The starting design is a nanobody (VHH) of 124 residues, modelled against a Rap1a immunity protein domain-containing protein from Sphingomonadales.

Target sequence: MVRAGVLAALVAAVWAAPASAQSMRADIFLQKADALAAKGPLALLSGDMGKLKAEMRGSAEQLRAERLAAVKAGQKPVYCPPAQQGNLGVSEILDHFRSIPVAERSRMTTKDAFKRLMMKKYPCPA

Starting nanobody: DVQLVESGGGLVQPGGSLRLSCAYSGSINTSYAIDWYRQAPGKERELVAGITHLVGVPADSTNYADSVKGRFTISRDSAKNTVYLQMNSLKPEDTAVYYCNADIVIRGKFYIYWGQGTQVTVSS

Predicted starting complex, target first:
Amino acid sequence: MVRAGVLAALVAAVWAAPASAQSMRADIFLQKADALAAKGPLALLSGDMGKLKAEMRGSAEQLRAERLAAVKAGQKPVYCPPAQQGNLGVSEILDHFRSIPVAERSRMTTKDAFKRLMMKKYPCPA
Amino acid sequence: DVQLVESGGGLVQPGGSLRLSCAYSGSINTSYAIDWYRQAPGKERELVAGITHLVGVPADSTNYADSVKGRFTISRDSAKNTVYLQMNSLKPEDTAVYYCNADIVIRGKFYIYWGQGTQVTVSS
């Protein structure tokens, strides 16, 4: 068996938008994660695994950048993680996404859903 | 919870070789994949090579980025809980922080772990 490389492509452009990448809608992210889980161990050979990993990493990097910018601007950040952020479990992330009402998931990005989890897990002192 | 520790990075001349190791804590008794990613300054993290073990399947599956095929070889030593990336014919464009990544699937749930990285510098 051969594990295919992930990406179909669309990464090339160095366009400004820090494009941060075209953050995936939260409902689509969850749908793809569930479809991978349904494949059982064969999910490990799917290119969608790499896409989901890239989406999670991109969201975390964008949120970190936004938090640091707020601190630099003298503003209270929306979440206050420990100095060294630990790993979040994937199941914790997916359970959080499932807790968001379906209609709301379809109108928010994966980054927005992840941000909400960070605010819940790492609230800032009042 | 699985911890990954990369080692074997360093400074090497173009054309040289290095072997990276990814040691993972605890035995993994299920199907899993260990991937090497790299990230050069100002660039996105990219997949370099991966190795997948499926329970019940004797041979591991491997894959490589086109830019490293024929130069890099990934291998697994399960007795030592370690995956290796042998890097030959190194080029300046291989300079990056290399990260080990583990994907584990147990009963329909995903567990994804990252190491902290090891620097590889190929200086001309």
């Amino acid at each position: 068996m051969v594990r295919a490389g992930v990406l179909a492509a669309l990464v090339a452009a160095v366009w400004a938008a820090p494009a941060s990448a075209q953050s995936m809608r939260a409902d689509i992210f969850l749908q793809k994660a569930d479809a991978l889980a349904a494949k059982g161990p064969l999910a490990l050979l799917s290119g969608d695994m790499g896409k989901l990993k890239a989406e999670m990493r991109g969201s975390a990097e964008q949120l970190r950048a936004e938090r640091l910018a707020a601190v630099k601007a003298g503003q209270k950040p929306v979440y206050c993680p420990p100095a060294q952020q630990g790993n979040l479990g994937v199941s914790e992330i997916l359970d959080h996404f499932r807790s968001i009402p379906v209609a709301e998931r379809s109108r928010m990005t994966t980054k927005d859903a992840f941000k909400r989890l960070m605010m819940k897990k790492y609230p800032c002192p009042a | 919870d699985v911890q990954l520790v990369e080692s074997g990075g360093g400074l090497v001349q173009p054309g040289g070789s290095l072997r990276l190791s990814c040691a993972y804590s605890g035995s993994i008794n299920t199907s899993y994949a260990i991937d090497w990613y790299r990230q050069a300054p100002g660039k996105e993290r990219e997949l370099v090579a991966g190795i997948t073990h499926l329970v019940g399947v004797p041979a591991d599956s491997t894959n490589y980025a086109d830019s490293v095929k024929g130069r890099f070889t990934i291998s697994r030593d399960s007795a030592k809980n370690t995956v290796y990336l042998q890097m030959n014919s190194l080029k300046p464009e291989d300079t990056a922080v290399y990260y080990c990544n583990a994907d584990i699937v147990i009963r329909g749930k995903f567990y994804i772990y990252w190491g902290q990285g090891t620097q590889v510098t190929v200086s001309s």

Numbering is sequential along each chain, with no antibody scheme. All structures and binding effects described here are computed, not measured.

The nanobody sits on a mostly helical surface. Its S31, A33, T52, L54 and V105 cover a nonpolar patch formed by the target's P41, L44 and L45, while F110 and I112 of CDR3 lie around the target's M49 and V90. The target's K53 forms salt bridges with the binder's D35 and D103 and hydrogen bonds with its Y37 and N101. Framework R45 lies against the like-charged target R57. Each round mutates the best design so far, called the reference, and is compared with it.

## Round 1: I112→N

I112 in CDR3 packs against the target's K53 and V90. Replacing it with asparagine is predicted to weaken binding. N112 only grazes those residues and the pose shifts, probably because a small amide is a poor partner for valine and the carbon stretch of lysine.

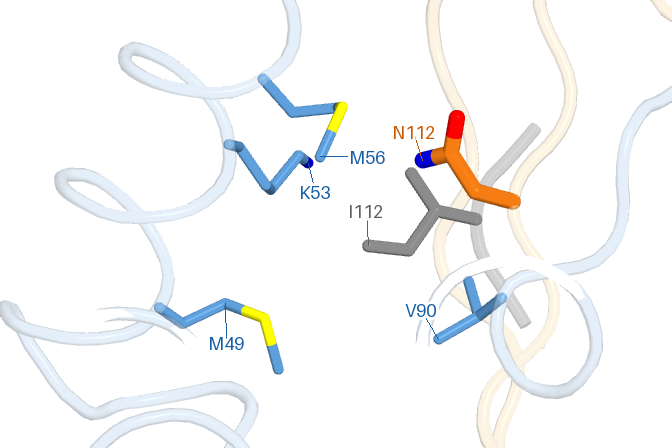
I112→N beside target M49, K53, M56 and V90, with the old side chain gray, the new one orange and target residues blue. Dashes in these pictures mark polar contacts in a single prediction; the text follows the consensus of the predictions, so the two can differ.

## Round 2: N101→D + F110→W

In CDR3, N101 hydrogen-bonds to target K53, and F110 rests on target A37, A43 and M49. The double mutant ranks worse. D101 forms salt bridges with target K53 and R57, and in a shifted pose W110 trades the alanines for target L52, K53, M56 and V90. These favorable-looking contacts do not explain the loss, and either mutation could be responsible.

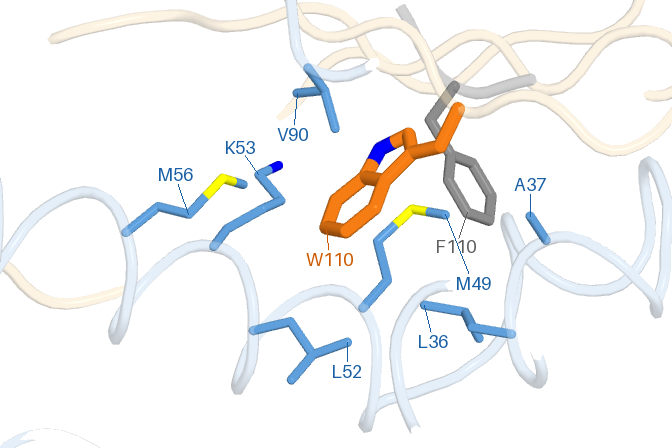
F110→W with target A37, M49, L52, K53, M56 and V90.

## Round 3: D35→G

This mutation removes the CDR1 carboxylate that pairs with target K53. Predicted binding is essentially unchanged, and the reference stays. G35 makes no lasting contact, but the pose adjusts and framework W114 gains a backbone hydrogen bond to target N87. The salt bridge seems dispensable, perhaps because D103 also pairs with the lysine.

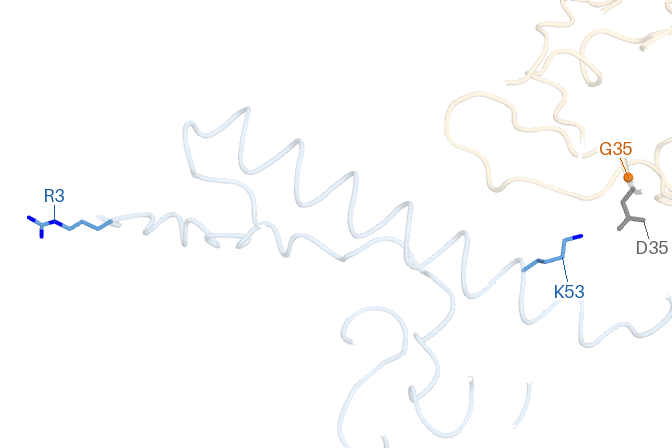
D35→G with target R3 and K53.

## Round 4: G50→L

G50 in CDR2 has no stable contact with the target. The leucine variant ranks worse. L50 finds no partner either, yet the pose moves, so the added bulk may act indirectly by disturbing neighboring binder residues.

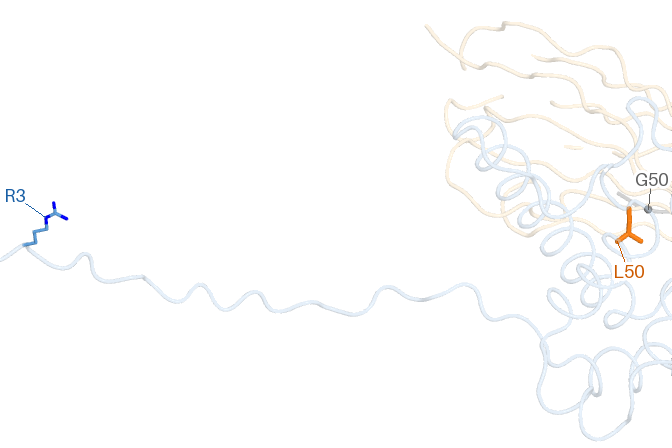
G50→L with target R3.

## Round 5: N101→W

Tryptophan replaces the CDR3 amide that hydrogen-bonds to target K53. This is predicted to weaken binding sharply, and no reliable pose emerges. A large ring probably cannot fit among the polar groups around the lysine.

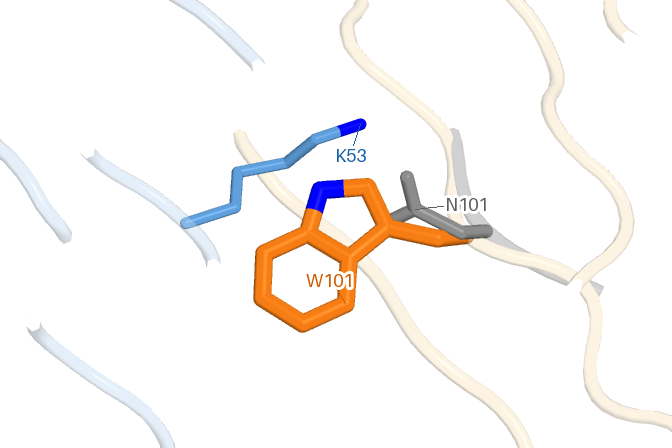
N101→W overlaid on the reference pose, with target K53.

## Round 6: I112→W

The isoleucine lying against target K53 and V90 now becomes tryptophan. The mutation is predicted to strengthen binding, and this design becomes the reference. W112 keeps both partners and adds target M49, L52 and M56, while a shift in pose moves F110 off target A43 and onto target A33. The broad indole likely covers nonpolar surface that isoleucine cannot reach.

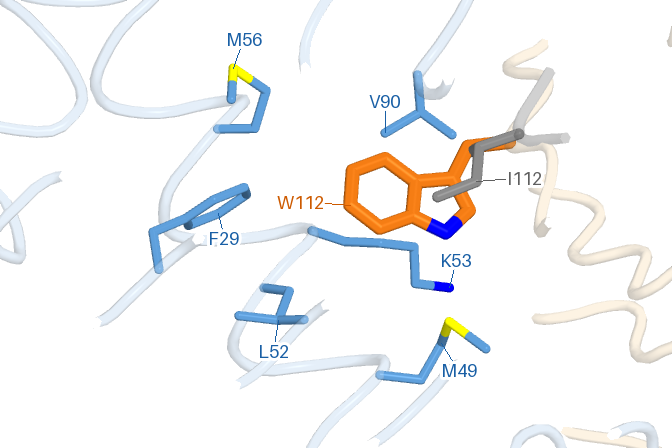
I112→W with target M49, L52, K53, M56 and V90.

## Round 7: S31→G + N101→R

S31 in CDR1 now just brushes target P41 and L44, while N101 both packs against and hydrogen-bonds to target K53. Together the mutations rank far worse, leaving no dependable pose. Arginine would put a positive charge beside the lysine, a plausible cause, although glycine may also loosen CDR1.

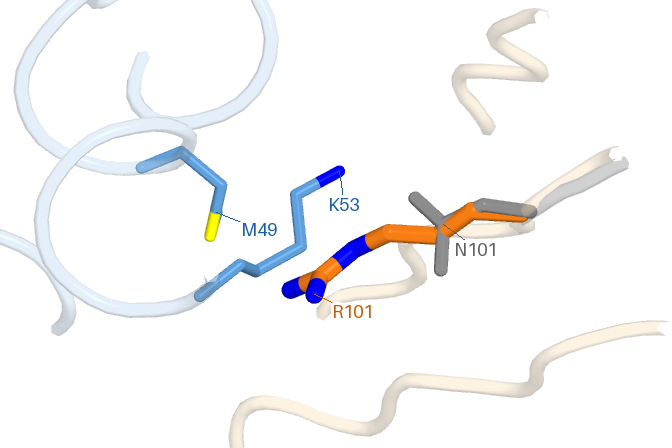
N101→R overlaid on the reference pose, with target M49 and K53.

## Round 8: D35→I + G108→W

D35 forms its salt bridge with target K53, and G108 in CDR3 lightly touches target A37. The pair ranks better, and both mutations are carried into the new reference. W108 packs against target A38, whereas I35 scarcely reaches the lysine. Extra nonpolar contact at the edge of the site may help, and round 3 suggests the salt bridge is cheap to lose, but neither mutation is tested alone.

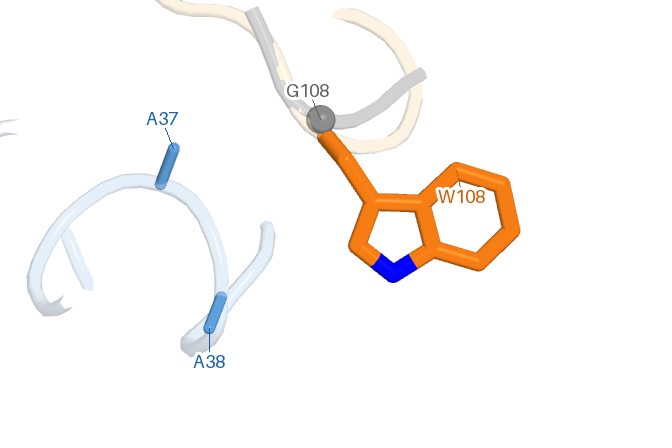
G108→W with target A37 and A38.

## Round 9: T52→D + F110→L

T52 in CDR2 lies on target L44 and L45, and F110 nestles among target A33, L36, A37, M49 and V90. Predicted binding weakens greatly, and the complex cannot be placed with confidence. Aspartate would press a charge against leucines, and leucine may underfill the phenylalanine's site. Either could account for the result.

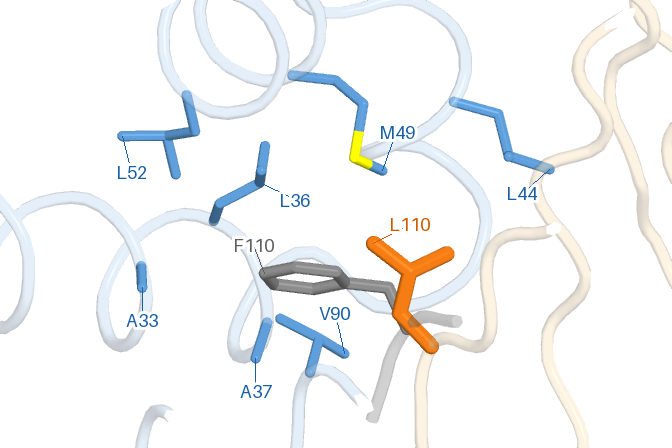
F110→L overlaid on the reference pose, with target A33, L36, A37, M49 and V90.

## Round 10: F110→W

Here tryptophan alone replaces the phenylalanine set among target A33, L36, A37, M49 and V90. The variant ranks far worse. W110 touches the same residues, so the contacts offer no explanation. The larger ring may fit poorly in a space suited to phenylalanine.

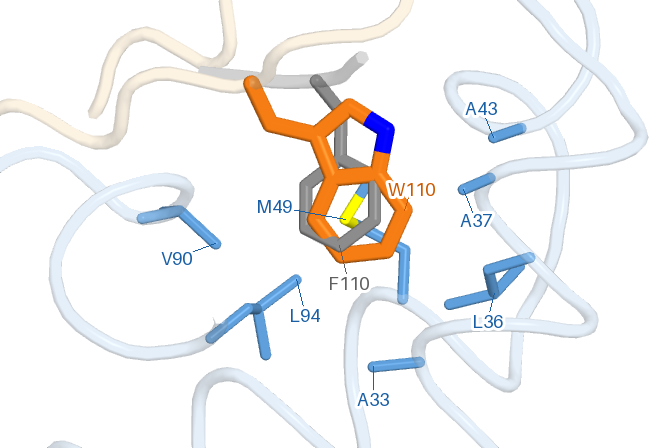
F110→W with target A33, L36, A37, M49 and V90.

## Round 11: D103→E

D103 in CDR3 packs against target K53 and forms a salt bridge with it. Lengthening it to glutamate is predicted to weaken binding. E103 keeps the salt bridge and also reaches target M49, so no lost contact accounts for the drop. The shorter, less flexible aspartate may hold its charge in a better position.

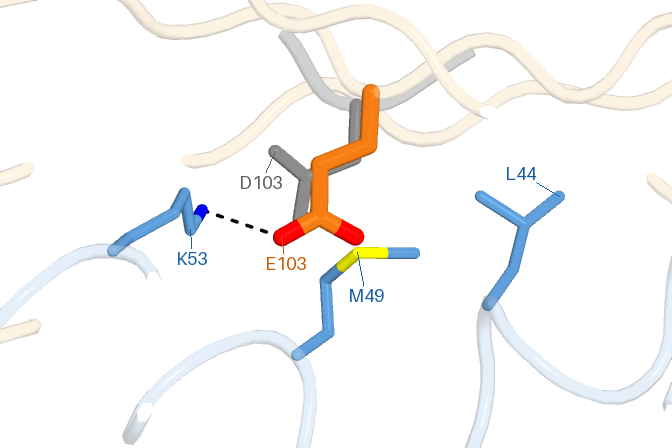
D103→E with target L44, M49 and K53.

## Round 12: L54→R + N101→K

L54 in CDR2 rests on target P41, and N101 hydrogen-bonds to target K53. With both made basic, the design ranks far worse. It adopts a different pose near the target's N-terminus, with R54 on target A8 and K101 grazing target V14. Repulsion from K53 would fit round 7, but arginine is also an awkward match for the proline patch, and the two effects cannot be separated.

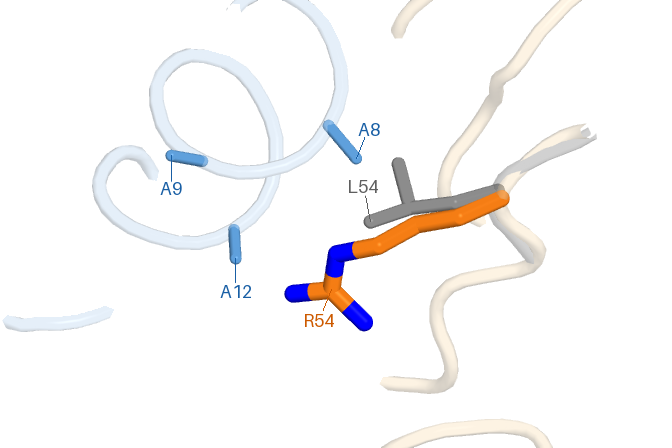
L54→R with target A8, A9 and A12, the reference binder overlaid on the variant's pose.

## Round 13: W112→F

W112 spans target M49, L52, K53, M56 and V90. A large loss of binding is predicted when it becomes phenylalanine. F112 no longer reaches L52, and F110 slips off target A33. Aromatic character alone appears insufficient here, and the full breadth of the indole probably matters.

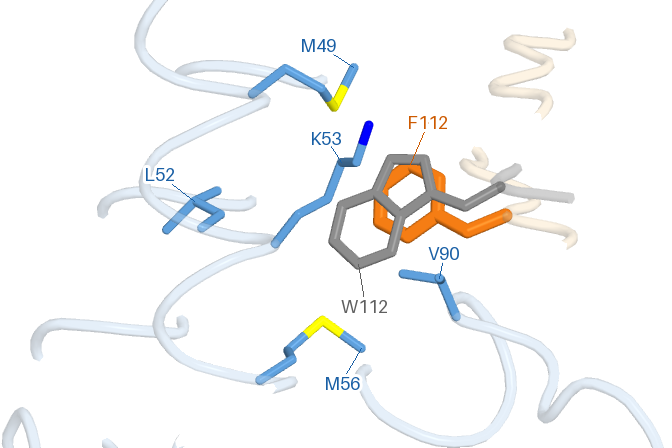
W112→F with target M49, L52, K53, M56 and V90.

## Round 14: Y111→N

Y111 in CDR3 makes only glancing contact with target V90 and S91. The asparagine variant ranks about level with the reference and is not kept. N111 hydrogen-bonds to the backbone of V90, which may simply make up for the lost ring and the water that the bond displaces.

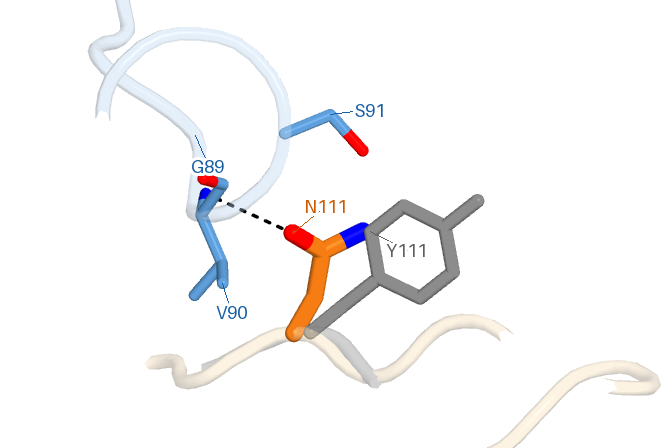
Y111→N with target G89, V90 and S91.

## Round 15: L54→F

The CDR2 leucine on target P41 is enlarged to phenylalanine. Predicted binding stays much the same, so L54 is retained. F54 extends to target L44 and L45, but the binder's T52 already touches both, which may be why the wider contact adds little.

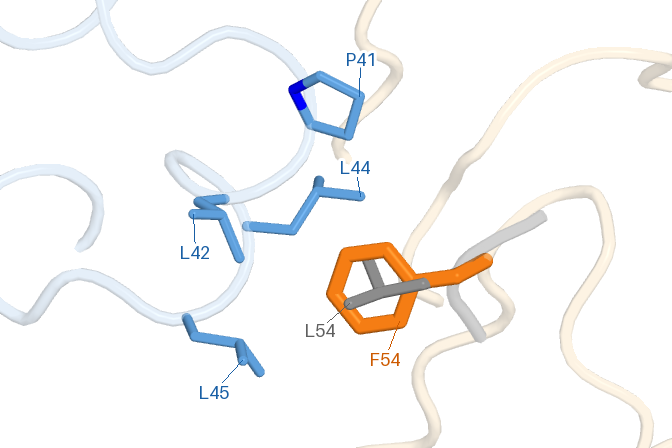
L54→F with target P41, L42, L44 and L45.

## Round 16: D103→Q + W108→M

D103 pairs with target K53, and W108 lies on target A38. These mutations are predicted to weaken binding severely, and no trustworthy pose results. With D35 already gone, glutamine removes the remaining salt bridge to the lysine, while methionine gives up a flat packing surface. Their separate costs are unknown.

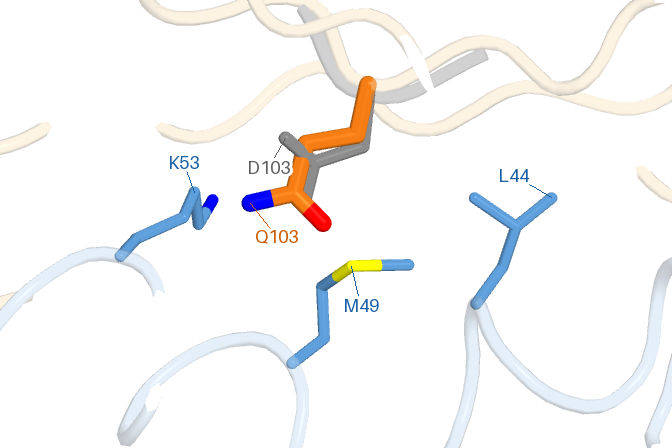
D103→Q overlaid on the reference pose, with target L44, M49 and K53.

## Round 17: S31→T + A33→S

In CDR1, S31 skims target P41 and L44, and the binder's A33 skims L44. The combination ranks far worse. T31 packs more fully on both target residues and S33 still grazes L44, so the contacts leave the drop unexplained. A new hydroxyl beside leucine or a branched side chain that disturbs the loop could contribute.

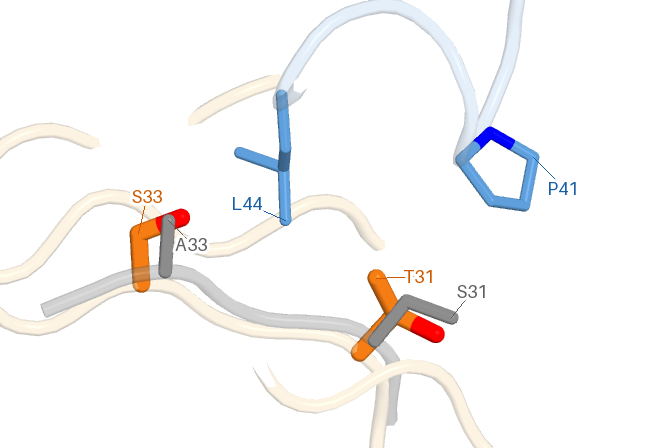
S31→T + A33→S with target P41 and L44.

## Round 18: W108→G + W112→D

W108 covers target A38, and W112 covers target M49, L52, K53, M56 and V90. Replacing both is predicted to weaken binding greatly. G108 has no persistent contact, and D112 gains a salt bridge with K53 but gives up the nonpolar packing. The ion pair apparently cannot make up for losing both rings.

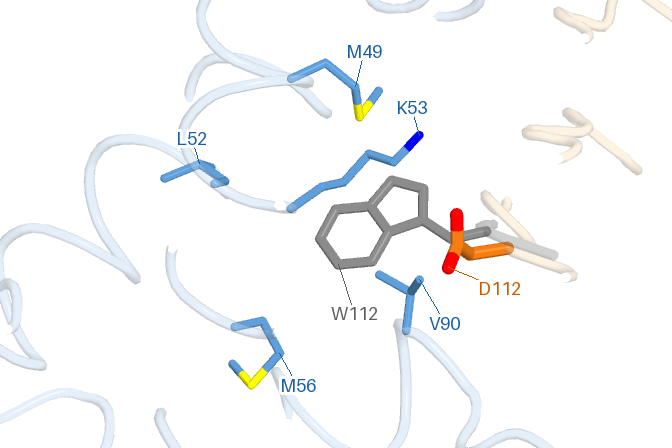
W112→D with target M49, L52, K53, M56 and V90.

## The final design

The best design overall comes from round 8 and carries D35→I + G108→W + I112→W. It ranks far better than the start, and its interface is predicted with confidence.

Final nanobody: DVQLVESGGGLVQPGGSLRLSCAYSGSINTSYAIIWYRQAPGKERELVAGITHLVGVPADSTNYADSVKGRFTISRDSAKNTVYLQMNSLKPEDTAVYYCNADIVIRWKFYWYWGQGTQVTVSS

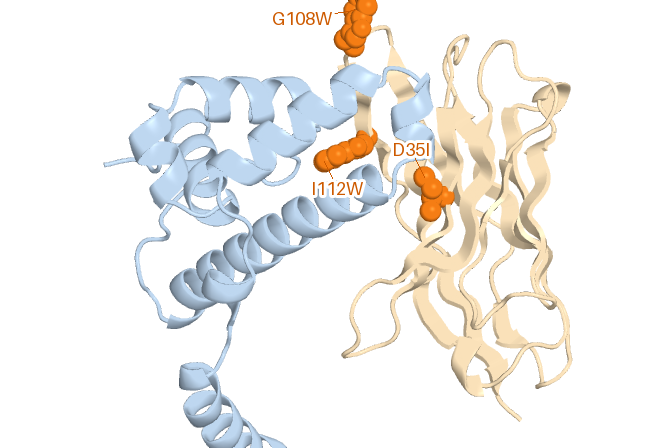
The final complex, with the target pale blue, the binder pale orange and side chains that differ from the start as orange spheres.

## What the predictions favor

The predictions favor aromatic CDR3 side chains matched in size to the target's nonpolar helical surface. Binder position 112 does best with tryptophan over target M49, L52, K53, M56 and V90, while position 110 prefers phenylalanine against target A33, L36 and A37. Tryptophan at 108 adds contact with target A38, though its benefit is seen only together with I35.

Around target K53, the favored arrangement is compact and polar, with the binder's D103 supplying a salt bridge and N101 and Y37 supplying hydrogen bonds. Every variant that replaces N101 or D103 ranks worse, often in combination with another mutation, whereas the acid at 35 can be spared. The patch at target P41, L44 and L45 is covered by the binder's uncharged T52, L54 and V105, and positions 54 and 111 each tolerate a substitution without gain.

The predictions argue against bulk at binder positions 50 and 101, a smaller or polar residue at 112, and tryptophan at 110. Less certainly, since they come from paired mutations, they disfavor positive charge beside target K53, charges on the proline and leucine patch, and changes to the binder's S31 and A33. An added salt bridge, hydrogen bond or packing contact does not by itself mean stronger predicted binding.